# Reading a Binder Surface: Which Side Chains Suit a Cytosine Deaminase-Like Target?

The surface to be covered is mostly greasy, with a tryptophan and several leucines, and it has a strand edge, lysines and acidic groups around it. It belongs to a single-stranded DNA cytosine deaminase-like protein from Syngnathinae, and the binder is a 74-residue helical minibinder. Structures and outcomes alike are computed, not measured, so take every effect on binding as a model's prediction.

Target sequence: MAHQSVPLSKDQFLFHYDNLLLAKGRKATYLCYEVKRENSPDLTGFFKNDPVDHAEIKLKSFMEKLPPGCYTITCYLSWSPCADCCNKLVDFIRLAENMKLCIFVSRLYYWDNMENKNGLQALGDAGVELKVMHKEEFEHCWLTFVDHQQGEFPAWDDLDHNS
Starting binder sequence: QTARERRDLAAMKAFVERLRARGEATNAQIETLILIFVLGSDKPIESYSDEDVRRHGRRLVRRFKAFRREFRRQ

Co-folded model of the target and the binder:
């Protein structure tokens, strides 16, 4: 499936990227991406999990089809990758010496499962930059990926208060 | 893998549960502590540095220090 050019709705973004302790009803992973290449406009879009492929695997397939060049790819995930997705991304990045991958996550997915923890560690060891989304990243995603004709980003108050 | 890694994972899980139950940190702060732990878990938890957490302020650094002291008593 080609990437979606339609922006995320306000409600989709707010529901799925909320960093709640209990993420009830948030079974899908959303992956917003930016692809930067020297002397070219940025490519932006998003993927969502479906029954066949996880969003991370859709991203991997998309990256495999990029023309030759040096890229910086930044992703904003509502859930961190599971072990299998981590391993597949590691395999890709090790072969793709011309790509830098940066991943921000809203919530960590079953990090207390040893395989998932090991997968995330393997991503870091492979040179993938991993970070948690803070106010700046949420605001950036709002401006970049969301249909914002409907108003300003309603910042979650606790994003900044305990810095 | 190792018994040390399993020990450290269990301790970190218990620490996170206490932070959440007591409302002592925001969810973003807790997720950041977890990620620091995950990315540095090839070394003992008591060896994590204050620099690993300083992005999120001195309050979080002090809580991580308290966690390391509590862990050493075990």
């Amino acid at each position: 499936m080609a990437h979606q050019s339609v922006p995320l709705s306000k409600d989709q973004f707010l529901f799925h990227y909320d960093n709640l302790l209990l993420a009830k009803g948030r079974k899908a992973t959303y992956l917003c991406y930016e692809v930067k290449r020297e002397n070219s406009p940025d490519l932006t879009g998003f993927f969502k999990n479906d029954p066949v492929d996880h969003a991370e695997i859709k991203l991997k397939s998309f990256m495999e089809k990029l023309p030759p060049g040096c890229y910086t790819i930044t992703c904003y995930l509502s859930w961190s990758p599971c072990a299998d997705c981590c391993n597949k991304l590691v395999d890709f990045i090790r072969l793709a010496e011309n790509m830098k991958l940066c991943i921000f996550v809203s919530r960590l997915y079953y990090w207390d499962n040893m395989e998932n923890k090991n997968g995330l560690q393997a991503l870091g060891d492979a040179g993938v930059e991993l970070k948690v989304m803070h106010k700046e990243e949420f605001e950036h995603c709002w401006l970049t990926f969301v249909d914002h004709q409907q108003g300003e980003f309603p910042a979650w108050d606790d994003l900044d208060h305990n810095s | 893998q190792t018994a040390r890694e399993r020990r450290d994972l269990a301790a970190m899980k218990a620490f996170v549960e206490r932070l959440r139950a007591r409302g002592e940190a925001t969810n973003a702060q807790i997720e950041t502590l977890i990620l620091i732990f995950v990315l540095g878990s090839d070394k003992p938890i008591e060896s994590y540095s204050d620099e690993d957490v300083r992005r999120h302020g001195r309050r979080l650094v002090r809580r991580f220090k308290a966690f390391r002291r509590e862990f050493r008593r075990q």

In the starting model, the binder's first helix sets Leu9, Met12 and Val16 against the target's Trp111, while Lys13 forms a salt bridge with the target's Asp112. The second helix does most of the remaining work: Ile34, Leu35, Val38 and Leu39 cover target residues from Leu108 to Val132. "The template" below means the best design so far, and each variant is compared with it.

## Gln1 to Leu, Glu31 to His, Leu39 to Arg, His56 to Asn

Problem: Should this set of substitutions, spread over the first loop, helix 2 and helix 4, be avoided?

Solution: Yes, binding is predicted to drop sharply, and the template stays. In the template, Glu31 hydrogen-bonds to the backbone of the target's Leu108 and packs against Leu108 and Val132. Leu39 packs against the target's Leu130, while Gln1 and His56 make only slight contacts. The variant has no reliable modelled pose, so its new contacts can't be read. Arg39 may be one cause, since it brings charge to a greasy contact, but the four changes aren't separated.

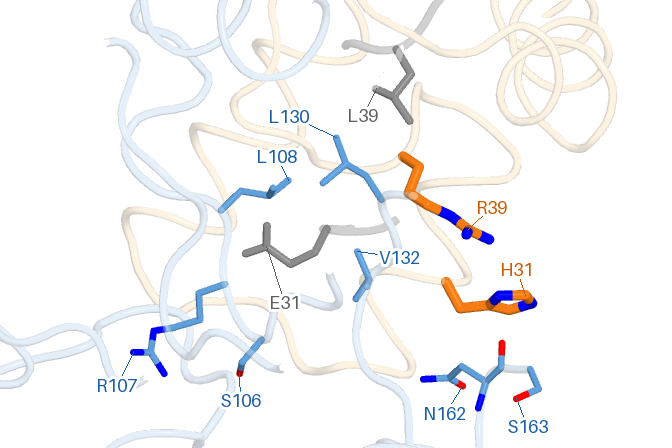
Glu31 to His and Leu39 to Arg, old side chains gray and new ones orange, laid onto the earlier design's pose near the target's Leu108, Leu130 and Val132 in blue. These views use one predicted model apiece and draw its polar contacts as dashes; only those that persist from model to model count as bonds in the text.

## Lys13 to Asn, Asn27 to Arg, Val38 to Ala, Arg55 to Met

Problem: Would you expect these substitutions, in helices 1, 2 and 4, to help the binder engage the target?

Solution: No, they are predicted to hinder engagement, so the template is kept. Asn13 loses the salt bridge to the target's Asp112 and rests on Trp111 instead. Arg27 keeps Asn27's hydrogen bond to the backbone of the target's Asn19 and adds contacts with Leu20, Leu21 and Asn162. Ala38 keeps Leu120 but loses Lys117. Met55 removes a positive charge near the target's Lys131 and gains no steady contact. The smaller Ala38 perhaps covers too little, though the group can't prove it.

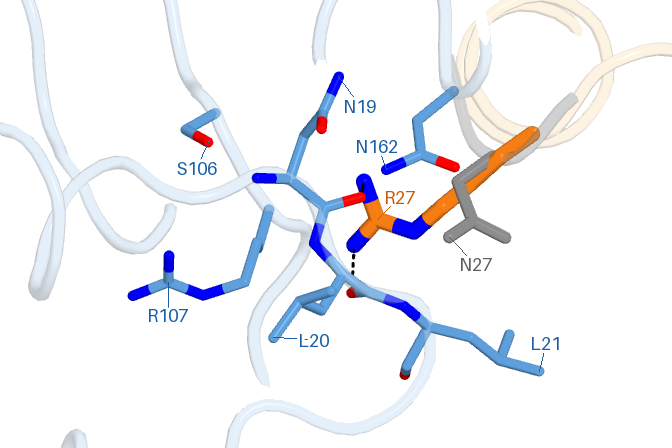
Asn27 to Arg beside the target's Asn19, Leu20, Leu21 and Asn162.

## Ala28 to Ser, Ile34 to Val, Leu35 to Glu, Arg55 to Ile

Problem: If you have time, could you check for me whether this set, three changes in helix 2 and one in helix 4, gives the target a stronger partner than the template?

Solution: No, a much weaker one is predicted, and the template stands. There, Ile34 packs against the target's Leu108 and Trp111, and Leu35 covers Leu108, Leu130, Lys131 and Val132. Ala28 makes only slight contact, and Arg55 sits near the like-charged Lys131. The model can't place the variant with confidence, so the old contacts show what was at stake, not which substitution does the harm.

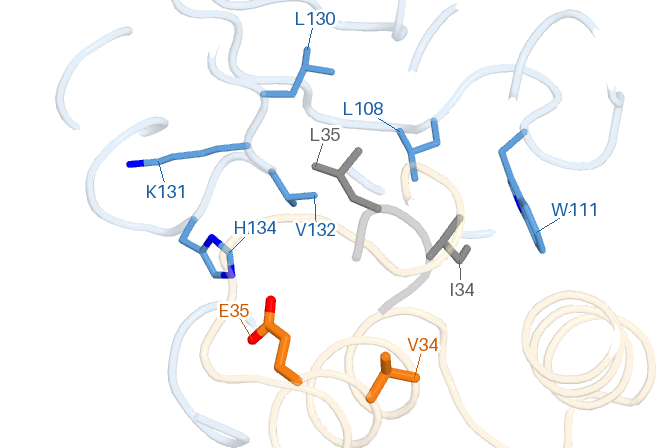
Ile34 to Val and Leu35 to Glu, laid onto the earlier design's pose near the target's Leu108, Trp111, Leu130 and Val132.

## Arg6 to Gln, Glu31 to Tyr, Leu39 to Trp, Ser41 to Ala

Problem: Is this combination, running from helix 1 to the loop after helix 2, expected to be affinity-enhancing or affinity-reducing?

Solution: It is expected to be strongly reducing, and the template is unchanged. Arg6 has no steady contact to lose. Glu31 holds the backbone of the target's Leu108, Leu39 packs against Leu130, and Ser41 hydrogen-bonds to Lys117 and Gln121. The variant's own pose is too uncertain to interpret. One possible cost is that alanine's side chain can't hydrogen-bond as serine's can, but the larger residues at 31 and 39 are equally open to suspicion.

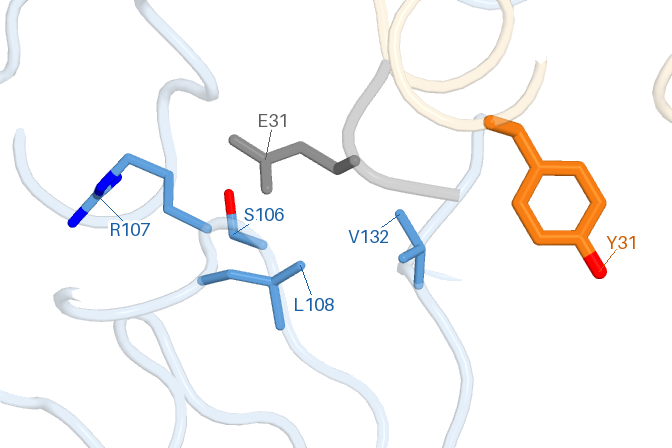
Glu31 to Tyr, laid onto the earlier design's pose near the target's Ser106, Arg107, Leu108 and Val132.

## Ala28 to Ser, Glu31 to His, Ser49 to Pro, Glu51 to Gln

Problem: Should these substitutions, two in helix 2, one in a loop and one in helix 4, be avoided?

Solution: No, they are predicted to improve binding, and this variant becomes the template. Ser28 now packs against the target's His134. His31 gives up Leu108 but hydrogen-bonds to the backbone of the target's Asn19 and packs against Leu21, Arg107 and Val132. Pro49 only grazes Glu136, and Gln51 touches nothing steadily. Histidine may suit this spot because its ring is both aromatic and polar. Still, the four arrive together, and the same histidine was also part of a variant that fared badly.

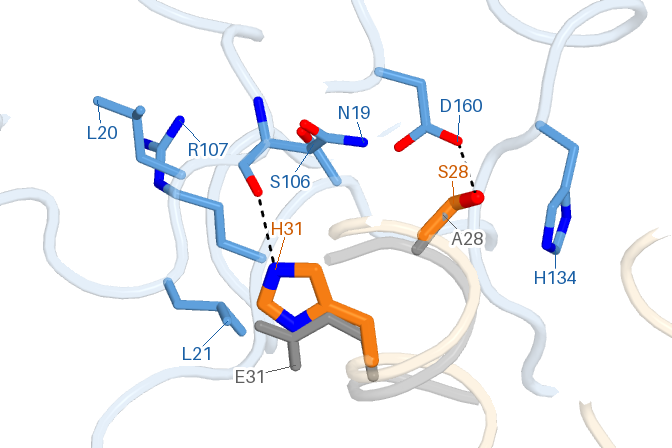
Ala28 to Ser and Glu31 to His beside the target's Asn19, Leu21, Arg107 and His134.

## Leu35 to Glu

Problem: Would you expect this substitution, in the middle of helix 2, to help the binder engage the target?

Solution: No, engagement seems unaffected in the model, and the template is retained. Leu35 packs against the target's Leu108, Leu130, Lys131 and Val132. Glu35 keeps only the Val132 packing but gains a hydrogen bond to that residue's backbone. This polar contact may offset the lost greasy cover. Tested alone, then, a charge here is tolerated.

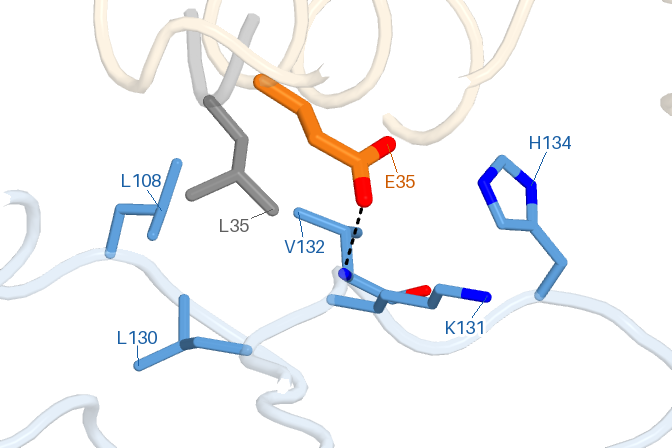
Leu35 to Glu beside the target's Leu108, Leu130, Lys131 and Val132.

## Lys13 to Met, Asn27 to Asp, Ile34 to Glu, Phe37 to His

Problem: If you have time, could you check for me whether these four, one in helix 1 and three in helix 2, make a stronger partner than the template?

Solution: No, the prediction is a far weaker one, and the template holds. Its Lys13 pairs with the target's Asp112, Asn27 bonds to the backbone of Asn19, Ile34 packs against Leu108 and Trp111, and Phe37 lies on Lys117. No trustworthy pose shows what replaces these contacts. Glu34 is a plausible culprit, as it would bring charge to a greasy pocket, but it isn't isolated.

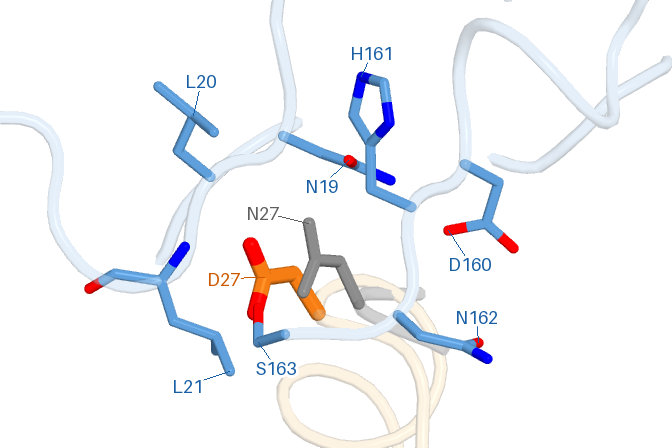
Asn27 to Asp, laid onto the earlier design's pose near the target's Asn19, Leu20, Leu21 and Asn162.

## Phe37 to Tyr

Problem: Is this substitution, on helix 2, expected to be affinity-enhancing or affinity-reducing?

Solution: It is expected to be enhancing, and the variant becomes the new template. Phe37 packs against the target's Lys117, whereas Tyr37 packs against Trp111. Glu5 and Leu9 lose their contacts with the target's Met114, yet the prediction still improves. The aromatic contact with Trp111 may be what helps. As the only change, Tyr37 earns the credit.

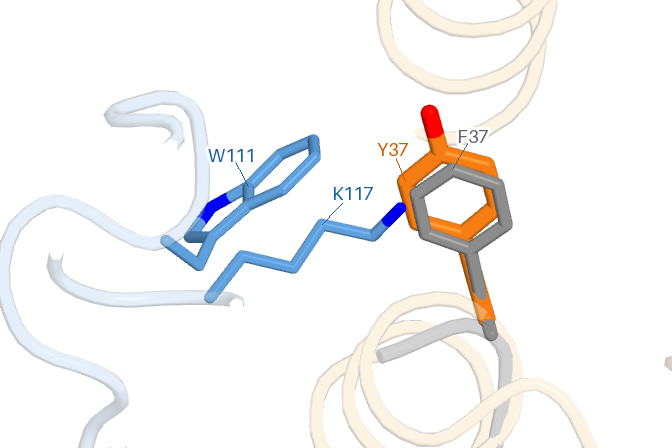
Phe37 to Tyr beside the target's Trp111 and Lys117.

## Val38 to Leu

Problem: Should this substitution, next along helix 2, be avoided?

Solution: Not necessarily; it is predicted to be neutral, so the template stays. Val38 packs against the target's Trp111, Lys117 and Leu120, and its backbone hydrogen-bonds to Gln121. Leu38 loses Leu120 but keeps the rest. Elsewhere, Asn27 loses its contacts with the target's Asp158. The two side chains are both greasy and close in size, which fits the small effect.

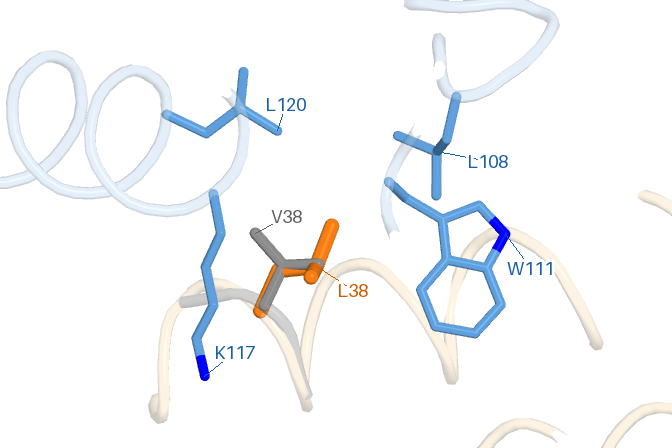
Val38 to Leu beside the target's Trp111, Lys117 and Leu120.

## Leu35 to Gln, Leu39 to Trp, Asp50 to His, Asp52 to Ser

Problem: Would you expect this set, two changes in helix 2, one in a loop and one in helix 4, to help engagement?

Solution: No, it is predicted to hinder engagement badly, and the template remains. Gln35 hydrogen-bonds to the backbones of the target's Leu130 and Val132 but packs only against Val132. Trp39 still meets Leu120 and Leu130, as leucine did. His50 replaces a like charge near the target's Glu136 with packing, and position 52 has no steady contact either way. These contacts don't explain so large a loss.

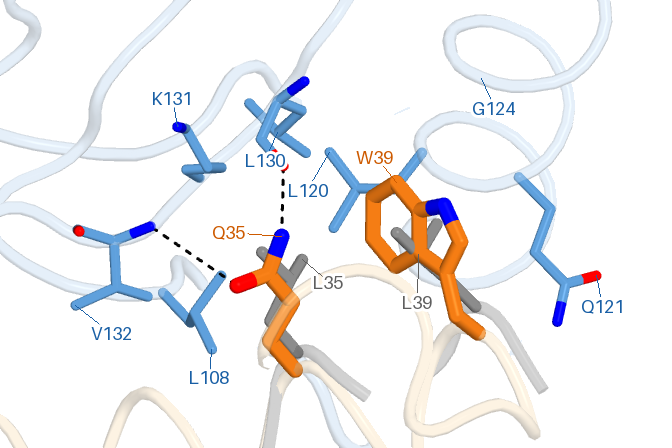
Leu35 to Gln and Leu39 to Trp beside the target's Leu108, Leu120, Leu130 and Val132.

## Val38 to Ile

Problem: If you have time, could you check for me whether this helix 2 substitution gives the target a stronger partner than the template?

Solution: No, an equivalent one is predicted, and the template is kept. Ile38 holds on to the target's Lys117 and Leu120 and the backbone bond to Gln121, but loses Trp111. Tyr37 picks up Lys117, while Thr26 and Asn27 lose Asp158. Once more, exchanging one greasy side chain for a similar one seems to matter little.

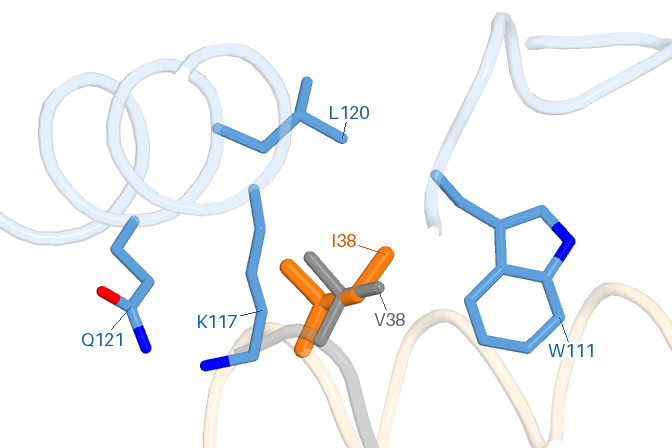
Val38 to Ile beside the target's Trp111, Lys117, Leu120 and Gln121.

## Lys13 to Gly

Problem: Is this substitution, in helix 1, expected to be affinity-enhancing or affinity-reducing?

Solution: It is expected to be neither, and the template carries on. Lys13 packs against the target's Trp111 and forms a salt bridge with Asp112; Gly13 has no steady contact at all. Leu39 also loses Leu130, while Ser47 gains a hydrogen bond to the target's Lys131. The salt bridge therefore looks dispensable in this model.

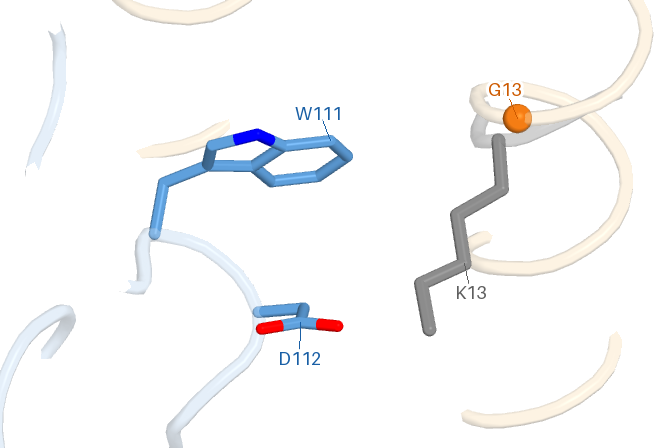
Lys13 to Gly beside the target's Trp111 and Asp112.

## His31 to Asn

Problem: Should this substitution, near the start of helix 2, be avoided?

Solution: Yes, binding is predicted to drop sharply, and the template keeps its histidine. His31 bonds to the backbone of the target's Asn19 and packs against Leu21, Arg107 and Val132. Asn31 bonds instead to the backbone of Ser106 and packs only against Val132. Asparagine is smaller and has no ring, so it probably covers too little. With no other change made, the loss belongs to this position.

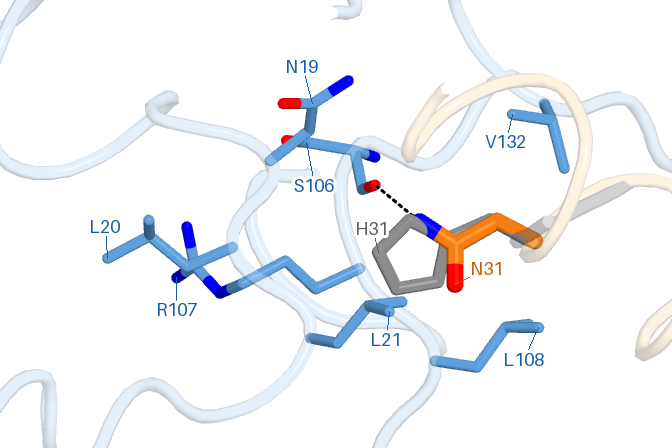
His31 to Asn beside the target's Asn19, Leu21, Ser106, Arg107 and Val132.

## Lys13 to Ile, Leu39 to Ala, Pro49 to Glu, Asp52 to Phe

Problem: Would you expect these substitutions, in helices 1, 2 and 4 and a loop, to help the binder engage the target?

Solution: No, they are predicted to hinder it greatly, and the template stays. Ile13 packs against the target's Trp111 and Asp112 without the salt bridge. Ala39 loses Leu120 and Leu130, only brushing Gln121. Positions 49 and 52 have no steady contact before or after. Alanine's small size is a likely part of the problem, though the set doesn't isolate it.

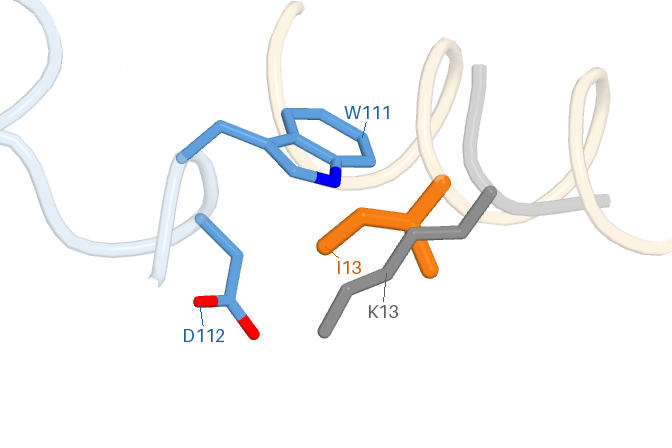
Lys13 to Ile beside the target's Trp111 and Asp112.

## Val16 to Ile, Asn27 to Asp, His31 to Gln, Lys65 to Arg

Problem: If you have time, could you check for me whether this set, in helices 1, 2 and 4, makes a stronger partner than the template?

Solution: No, a much weaker one is predicted, so the template is unchanged. Ile16 gains the target's Trp111, and Arg65 touches nothing steadily. Gln31 bonds to the backbones of Asn19 and Leu108 but loses Arg107. Asp27 loses Asn19 and Asp158, turning to Leu20 and Leu21. Like charges on Asp27 and the target's Asp158 may contribute, but the changes come as a group.

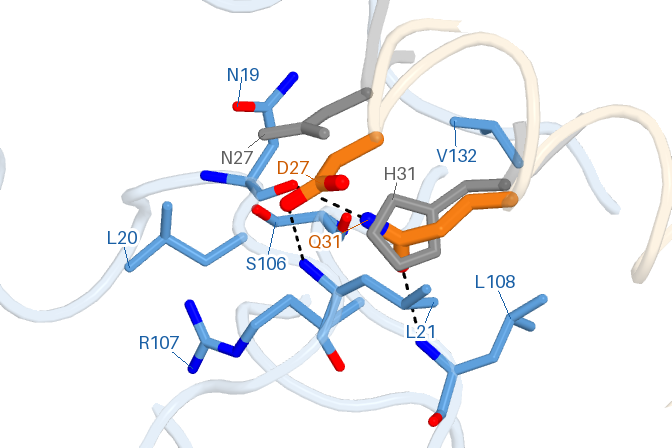
Asn27 to Asp and His31 to Gln beside the target's Asn19, Leu21, Arg107, Leu108 and Val132.

## His31 to Arg, Ile34 to Tyr, Asp52 to Glu, His56 to Tyr

Problem: Is this set, split between helices 2 and 4, expected to be affinity-enhancing or affinity-reducing?

Solution: It is expected to be strongly reducing, and the template stands. At stake are His31's contacts with the target's Asn19, Leu21, Arg107 and Val132, Ile34's with Leu108 and Trp111, and His56's with Asn162. Asp52 has none. The variant's pose is unreliable, but Arg31 could bring positive charge close to the target's Arg107. Whether that or another change dominates is unknown.

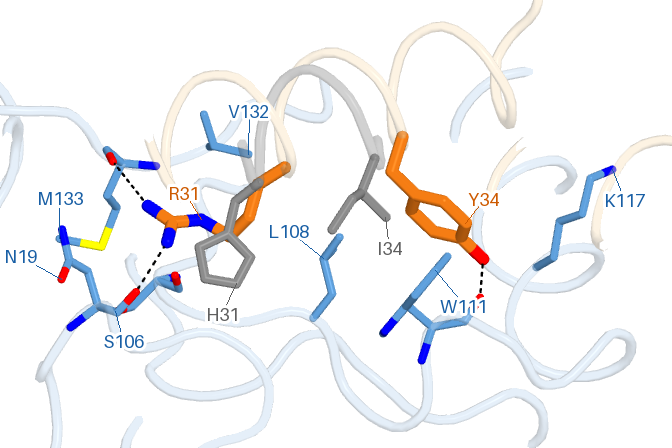
His31 to Arg and Ile34 to Tyr, laid onto the earlier design's pose near the target's Asn19, Leu108, Trp111 and Val132.

## The best design

The best design is the template carrying Ser28, His31, Tyr37, Pro49 and Gln51. It is predicted to bind far better than the start.

Final binder sequence: QTARERRDLAAMKAFVERLRARGEATNSQIHTLILIYVLGSDKPIESYPDQDVRRHGRRLVRRFKAFRREFRRQ

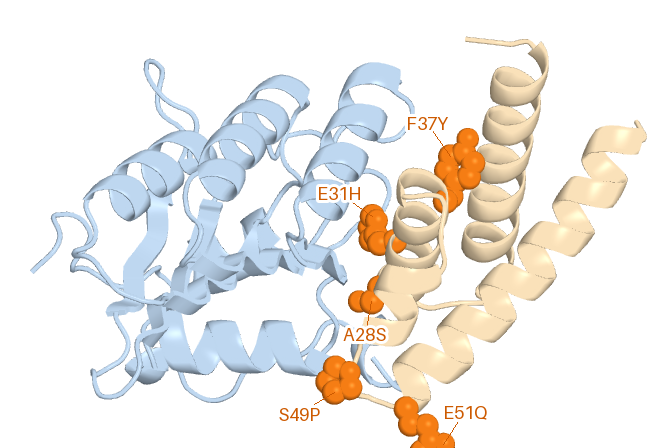
The whole final complex, target pale blue and binder pale orange, with the side chains that differ from the start as orange spheres.

## What does this target want from a binder?

The predictions favor a second helix that carries most of the interface. At position 31 they favor histidine, which reaches the target's Asn19, Leu21, Arg107 and Val132; asparagine alone costs a great deal. At 37 they favor tyrosine against Trp111.

Around the target's leucines, greasy side chains serve best. Position 38 accepts valine, leucine or isoleucine. Keep leucine at 39 and isoleucine at 34, because every replacement tried there sits in a losing group, though none was tested alone. Position 35 is more forgiving: glutamate alone is neutral.

Keep asparagine at 27, beside the target's Asn19 and Asp158; arginine and aspartate appear only in losing groups, so the case against them is suggestive. Lysine at 13 seems optional, since glycine does as well. Above all, the predictions advise against shrinking His31, and they give reason for caution about placing charge at 34 or 39.